The target is the FHA domain-containing protein FhaB from Planctomycetota.

Target sequence: MPKIVILSGMNMGDWYSLTESSLIFGRDESLLAEINDCFVSFRHLKISFDPRDSEYYISDMGSRNGLIINGHQIKHTKKLIKNDLVQIGYTLMIYTHENLDEYRAVERFTAQMRARYLSLIDQLTSKRDRLLEQLNNGTHSQNAITIADNQY

Starting minibinder sequence: NKDDMSEESKKLLKELVMTDKRNVIIIINYKEVLKKEGKEFTEEQKKKTEKTIELFEKAIELYKKVFDKKSKGFSKEDVEIMEELLKKGKELLK

Modelled complex:
């Protein structure tokens, strides 16, 4: 059963089953999927069902801070794929088919997310290091970004 | 100093701050998982987080220097998000 699970912030642990009706996530308190995050737009993202392929699609509703999926900003409608990690503001959520009604399933899901977070941290750290090297090679030393060395 | 950063370097700086922003958000969430499990950062994870926070802070300061309020591409809201995340990231280390 496809659903969105909120993984962080004030709404952590909330979940929404996806139906054939559209679902809007945002800061607007009138929304079914209200997100208490000051960096989330009033109406931020929309998830829609497409009866032609029986799949769910996610799109940015013109948000101020963007729609990030699996670490990359999405500027167009995207088909949701099992385990897509969605970020709006500082709120993280996941598209999943997992049954979260059983404590053991929730525990297994949490452990799975721990491993995924570590993998993303490694990927983003590697990307950060490559960008930093490129930036430092292309700029004056006064604008270089470095870590304080051992006080030697 | 002024106008000595190329457009390519400015693009790299924007991508750097966005990458750091995403990284810090994931680290915060990882810490939340550890807390639920009664665990803490390992010493290696703590050191890596300290490095990330230090580099993120310096990247934000350079971003603000390069993209002032009059500059095309400046976003006050992006700076506010990054500074709030920096604060939250520093709290992870206490």
């Amino acid at each position: 059963m496809p659903k969105i699970v909120i993984l962080s912030g004030m709404n952590m642990g909330d979940w929404y089953s996806l139906t054939e009706s559209s679902l809007i996530f945002g800061r607007d308190e009138s929304l079914l999927a209200e997100i208490n995050d000051c960096f989330v737009s009033f109406r931020h993202l929309k998830i829609s069902f497409d009866p032609r392929d029986s799949e769910y699609y996610i799109s940015d509703m013109g948000s101020r801070n963007g729609l990030i999926i699996n670490g990359h900003q999405i500027k167009h409608t995207k088909k949701l794929i099992k385990n897509d990690l969605v970020q709006i503001g500082y709120t993280l959520m996941i598209y999943t088919h997992e049954n979260l009604d059983e404590y053991r399933a929730v525990e297994r899901f949490t452990a799975q997310m721990r491993a995924r977070y570590l993998s993303l941290i490694d990927q983003l750290t590697s990307k950060r290091d490559r960008l930093l090297e490129q930036l430092n090679n292309g700029t004056h030393s006064q604008n270089a970004i470095t870590i304080a060395d051992n006080q030697y | 100093n002024k106008d000595d950063m190329s457009e390519e370097s400015k693009k790299l700086l924007k991508e750097l701050v966005m990458t750091d922003k995403r990284n810090v958000i994931i680290i915060i969430n990882y810490k939340e998982v550890l807390k639920k499990e009664g665990k803490e950062f390992t010493e290696e994870q703590k050191k890596k987080t300290e490095k990330t926070i230090e580099l993120f802070e310096k990247a934000i300061e350079l971003y603000k220097k390069v993209f002032d309020k009059k500059s095309k591409g400046f976003s006050k809201e992006d700076v506010e998000i990054m500074e709030e995340l920096l604060k939250k990231g520093k709290e992870l280390l206490k």

All structures and binding effects described here are computed, and none has been tested by experiment.

## Mutant 1

Changing binder Leu12 to Phe and Lys51 to Asn leaves predicted binding about the same. In the first helix, Phe12 keeps target Gln134 but loses Leu135. In the second, Asn51 removes a positive charge near target Arg128 and still touches Ile147. The effects may offset each other, and the starting design remains the template.

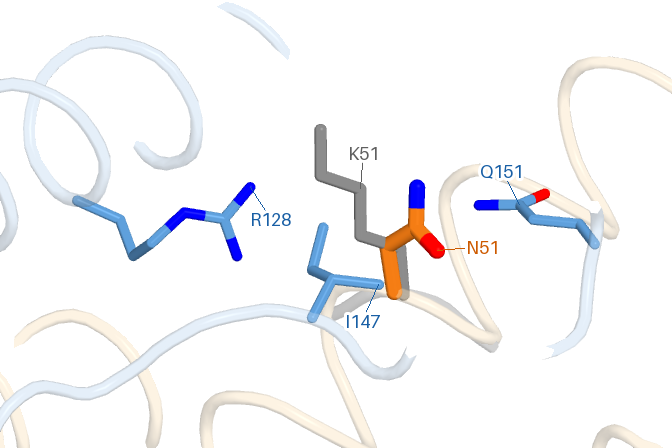
Lys51 to Asn near Arg128, Ile147 and Gln151, with the old side chain gray, the new one orange and target residues blue. Throughout, dashed lines are the polar contacts of just the one model drawn; the text follows the consensus of the predictions, so the two can differ.

## Mutant 2

With Thr19 to Ser, Tyr30 to Phe and Leu85 to Ile, predicted binding is essentially unchanged. Phe30 retains the contacts with target Arg114, Tyr117, Leu118 and Ile121, suggesting that the ring matters more than the hydroxyl. The smaller Ser19 loses target Leu124 and Arg128, while Ile85, in the third helix, still meets target Tyr90. None is kept.

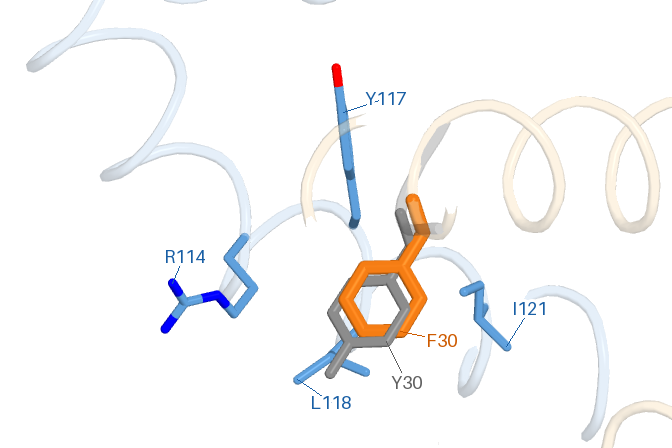
Tyr30 to Phe beside target Arg114, Tyr117, Leu118 and Ile121.

## Mutant 3

Asn23 to Glu, Ile26 to Met and Val33 to Leu give stronger predicted binding. All lie in the first helix. Glu23 preserves the hydrogen bond to target Thr125 and adds a salt bridge to Arg128. Met26 and Leu33 keep their predecessors' partners, including target Tyr117. The new charge pair is a plausible contributor, though its effect is not isolated. This mutant becomes the template.

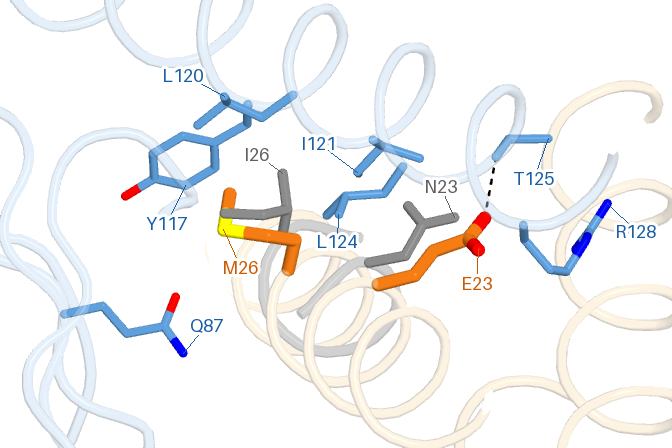
Ile26 to Met and Asn23 to Glu along target Tyr117, Ile121, Thr125 and Arg128.

## Mutant 4

Lys48 to Phe, Glu54 to Lys and Ser71 to Gly weaken predicted binding. In the second helix, Phe48 trades a salt bridge with target Asp122 for packing against Ile121 and Thr125, while Lys54 loses target Ile147. Binder position 71, in a loop, has no lasting contact in either form. The cost cannot be assigned to one mutation, and the template stays.

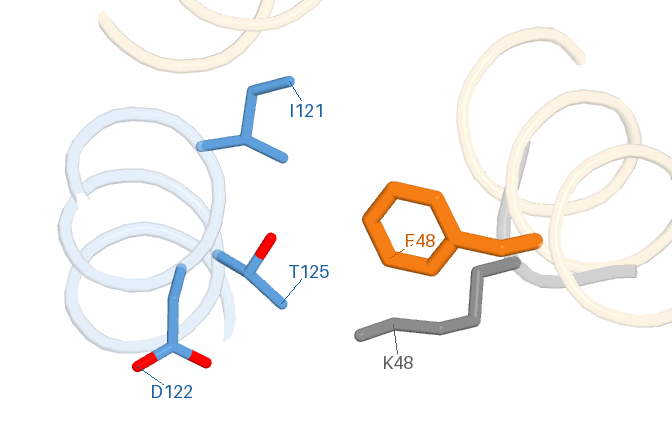
Lys48 to Phe near target Ile121, Asp122 and Thr125.

## Mutant 5

Predicted binding is much weaker after Leu16 to Gly and Glu32 to Asp. Glycine removes the side chain that lay against target Arg128 and Leu131, and it tends to destabilize helices. The shorter Asp32 loses both target Ser8 and the hydrogen bond to the Gly9 backbone. The binder adopts a different pose, and both mutations are dropped.

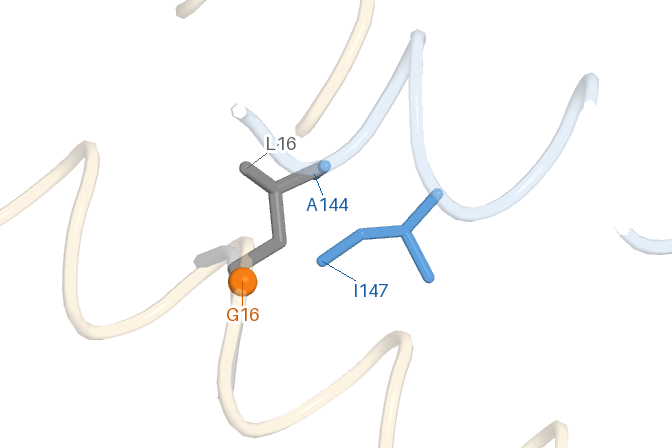
Leu16 to Gly near target Ala144 and Ile147, with the old binder laid onto the new pose.

## Mutant 6

Leu16 to Tyr with Arg22 to Leu makes little difference to predicted binding. Tyr16 keeps its partners and also reaches target Leu132 and Ile145, so a large ring appears to fit. Leu22 removes a like charge near target Lys127 and contacts Ile68 and Leu124. These apparent gains bring no net benefit, and the template is unchanged.

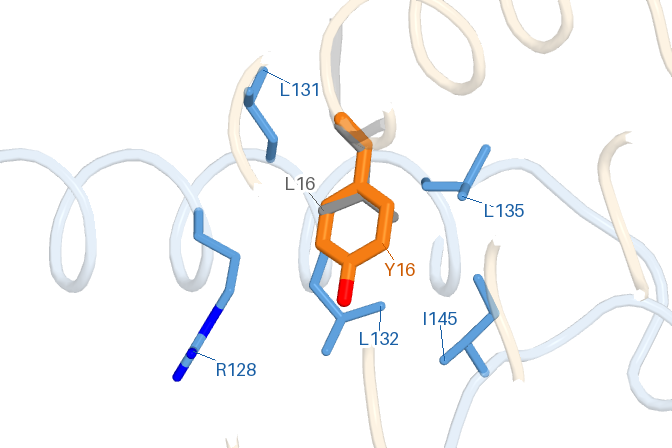
Leu16 to Tyr among target Arg128, Leu131, Leu132, Leu135 and Ile145.

## Mutant 7

Arg22 to Gln, Glu23 to Asp and Ile25 to His yield weaker predicted binding. Asp23 still hydrogen-bonds to target Thr125 but loses the Arg128 salt bridge, perhaps because it is too short. Gln22 contacts target Ile68 and Leu124, and His25 gains a hydrogen bond to the target's Gly89 backbone. The set is discarded.

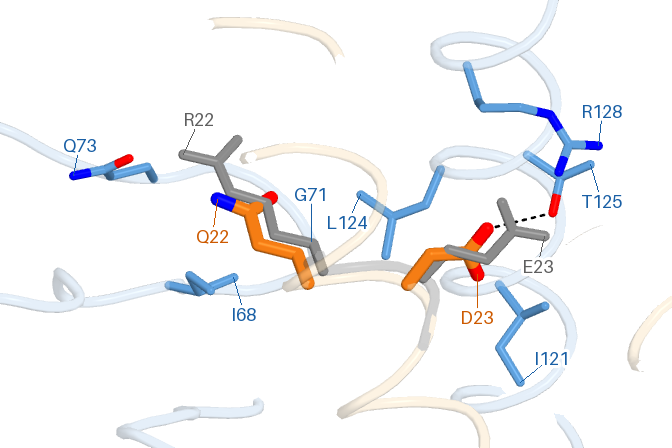
Arg22 to Gln and Glu23 to Asp near target Ile68, Leu124, Thr125 and Arg128.

## Mutant 8

For Lys58 to Arg and Lys88 to Arg, predicted binding holds steady. Both preserve positive charge. Arg58 retains the hydrogen bond to the target's Thr146 backbone while exchanging Ile145 for Ala148. Arg88 adds a hydrogen bond to its existing contact with target Tyr90. Neither is carried forward.

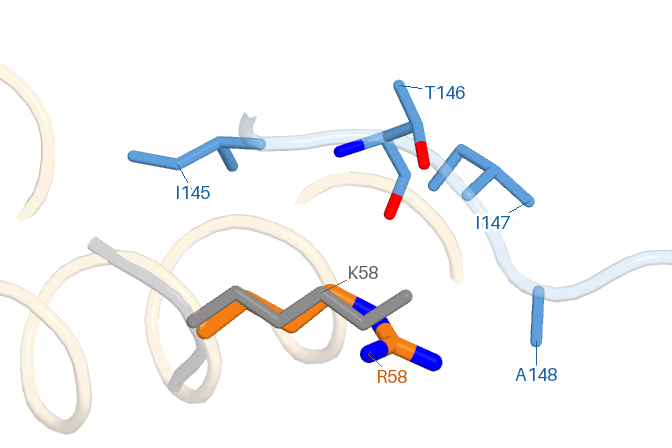
Lys58 to Arg beside target Ile145, Thr146, Ile147 and Ala148.

## Mutant 9

Lys2 to Arg, Lys48 to Glu and Glu54 to Leu leave predicted binding near the template's. Arg2 only grazes target His140, and Leu54 maintains contact with target Ile147. Glu48 gives up the salt bridge to target Asp122, which suggests that this pair is dispensable. The template stays.

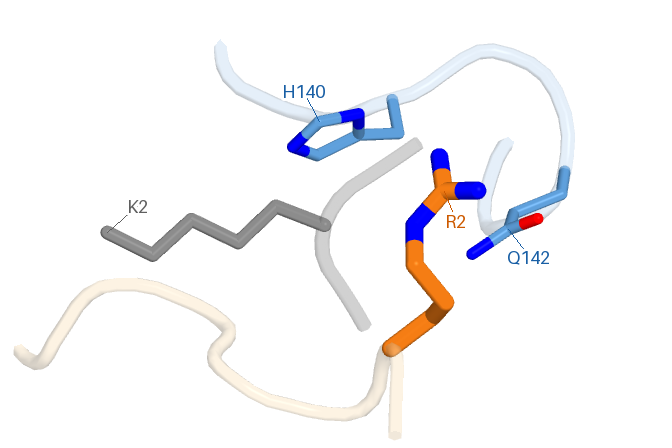
Lys2 to Arg near target His140 and Gln142, with the old binder laid onto the new pose.

## Mutant 10

Met26 to Arg, Lys36 to Asn and Gln45 to Glu make predicted binding much weaker. Arg26 hydrogen-bonds to the target's Gly71 backbone but abandons Leu92, Tyr117 and Ile121, a largely nonpolar patch that probably suits a charge poorly. Asn36 only brushes target Met12, while Glu45 gains a salt bridge to target Arg114. The pose shifts, and binder Glu23 loses its salt bridge. None is kept.

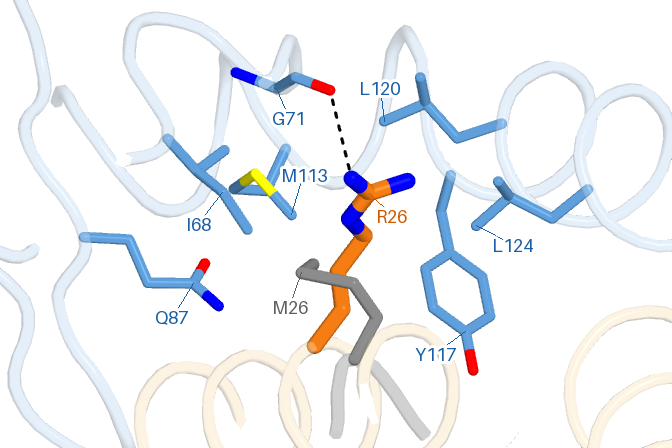
Met26 to Arg near target Gly71, Tyr117 and Leu120.

## Mutant 11

The combination of Glu37 to Tyr, Glu54 to Ile and Ala59 to Ser has weaker predicted binding. Tyr37 hydrogen-bonds to target Thr110 but cannot replace the salt bridge to Arg114. Ile54 moves from target Ile147 to Tyr152, and Ser59, like alanine, scarcely meets target Ile145. Either lost contact could matter, and the template stands.

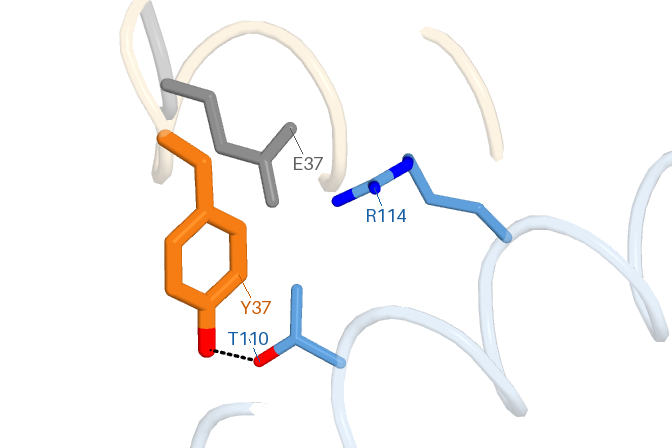
Glu37 to Tyr beside target Thr110 and Arg114.

## Mutant 12

Thr19 to Lys and Glu23 to Met produce no clear change in predicted binding. Lys19 keeps target Leu124 and exchanges Lys127 and Arg128 for Leu131. Met23 lies against target Leu124, Thr125 and Arg128 without glutamate's polar bonds. Binder Asp20 now forms a salt bridge to that arginine, which may compensate. Neither mutation is retained.

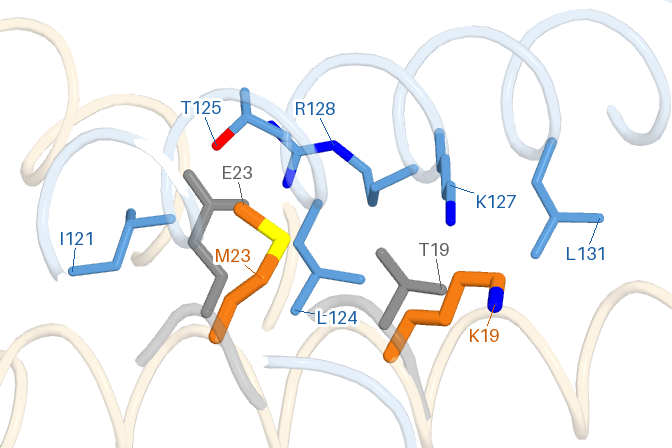
Glu23 to Met and Thr19 to Lys along target Leu124, Thr125, Arg128 and Leu131.

## Mutant 13

With Asn29 to Ile and Lys48 to Phe, predicted binding is much stronger. Asn29 hydrogen-bonded to target Ser8 and the Tyr90 backbone and touched Leu92. Ile29 instead nestles among target Gln87, Tyr90, Leu92 and Tyr117, probably burying more nonpolar surface. Phe48 again covers target Ile121 and Thr125. It also appeared in mutant 4, with different companions and the opposite outcome, so its own contribution is unresolved. This mutant becomes the template.

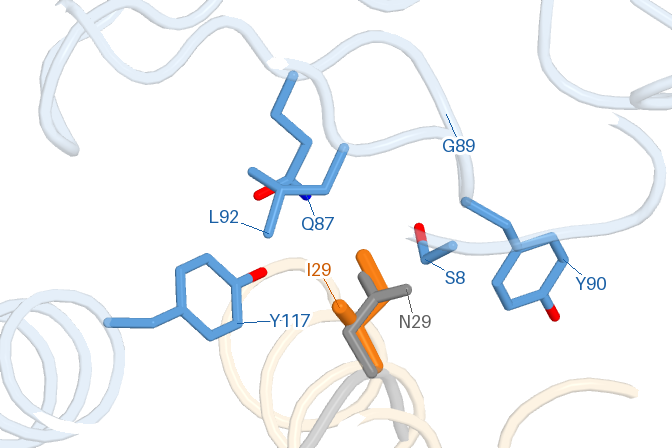
Asn29 to Ile among target Ser8, Gln87, Tyr90, Leu92 and Tyr117.

## Mutant 14

Leu13 to His, Lys36 to Val and Leu55 to Trp greatly weaken predicted binding. His13 still meets target Leu135, and Val36 contacts target Met12 and Thr110. Leu55 fitted among target Arg128, Leu132, Ile145 and Ile147, whereas Trp55 keeps only Arg128, suggesting that its ring is too bulky. All are dropped.

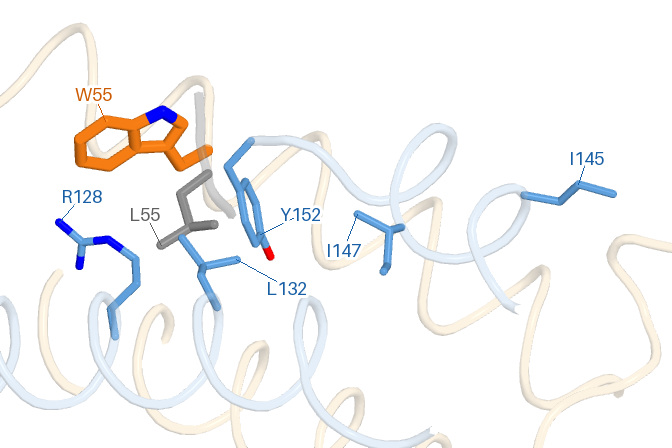
Leu55 to Trp near target Arg128, Leu132, Ile145 and Ile147.

## Mutant 15

Predicted binding is weaker with Lys36 to Arg, Leu55 to Trp and Leu62 to His. Arg36 makes fuller contact with target Met12. Trp55 holds target Arg128 and Ile147 but again loses Leu132 and Ile145, and His62 also loses Ile145. The recurring pattern casts suspicion on tryptophan, although it is never tried alone. The template stays.

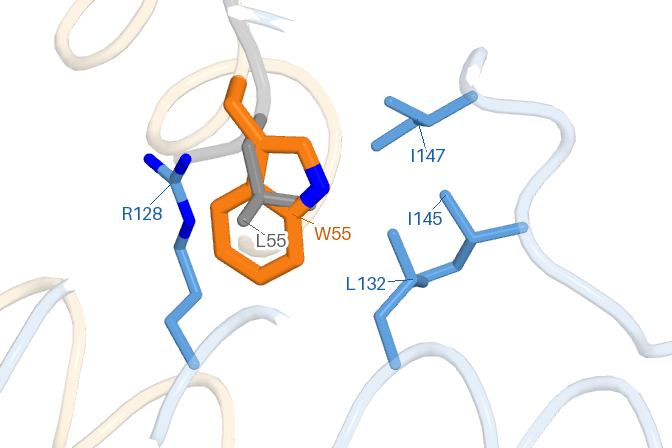
Leu55 to Trp beside target Arg128, Leu132, Ile145 and Ile147.

## Mutant 16

Met26 to Leu, Glu32 to Asn and Lys39 to Tyr give much weaker predicted binding. Leu26 keeps target Leu120 and Ile121 but loses Tyr117. Asn32, like aspartate earlier, loses target Ser8 and Gly9. Tyr39, in a binder loop, removes a like charge near target Arg114, but any benefit appears to be outweighed. None is kept.

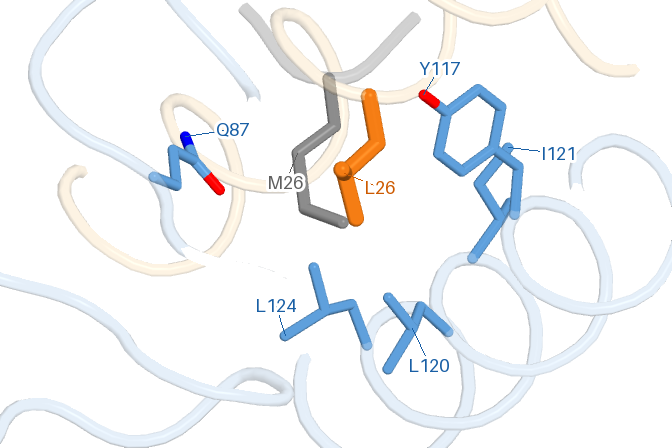
Met26 to Leu near target Tyr117, Leu120 and Ile121.

## What the predictions favor

The best design is mutant 13, with much stronger predicted binding than the start. It carries Asn23 to Glu, Ile26 to Met, Asn29 to Ile, Val33 to Leu and Lys48 to Phe.

Final sequence: NKDDMSEESKKLLKELVMTDKREVIMIIIYKELLKKEGKEFTEEQKKFTEKTIELFEKAIELYKKVFDKKSKGFSKEDVEIMEELLKKGKELLK

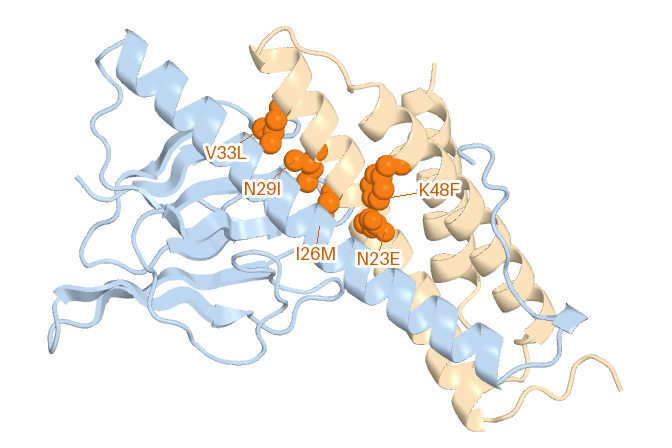
The final complex, with the target pale blue, the binder pale orange and side chains that differ from the start as orange spheres.

Because mutations were tried in groups, preferences at single positions are inferences. The predictions favor a nonpolar face on the binder's first helix: Met26, Ile29, an aromatic ring at 30 and Leu33, all around target Tyr117. Position 16 accepts leucine or tyrosine against target Leu131. On the second helix, Phe48 covers target Ile121, and Leu55 and Leu62 hold target Ile145.

Around this core, the predictions favor glutamates: binder Glu23 for target Thr125 and Arg128, Glu32 for the Gly9 backbone, and Glu37 for Arg114. Methionine is also tolerated at 23 in one combination.

The changes to avoid are those that accompany weaker predicted binding: glycine at binder position 16, shorter side chains at 23 or 32, arginine or leucine at 26, tyrosine at 37, tryptophan at 55, and replacements at 54 that lose target Ile147.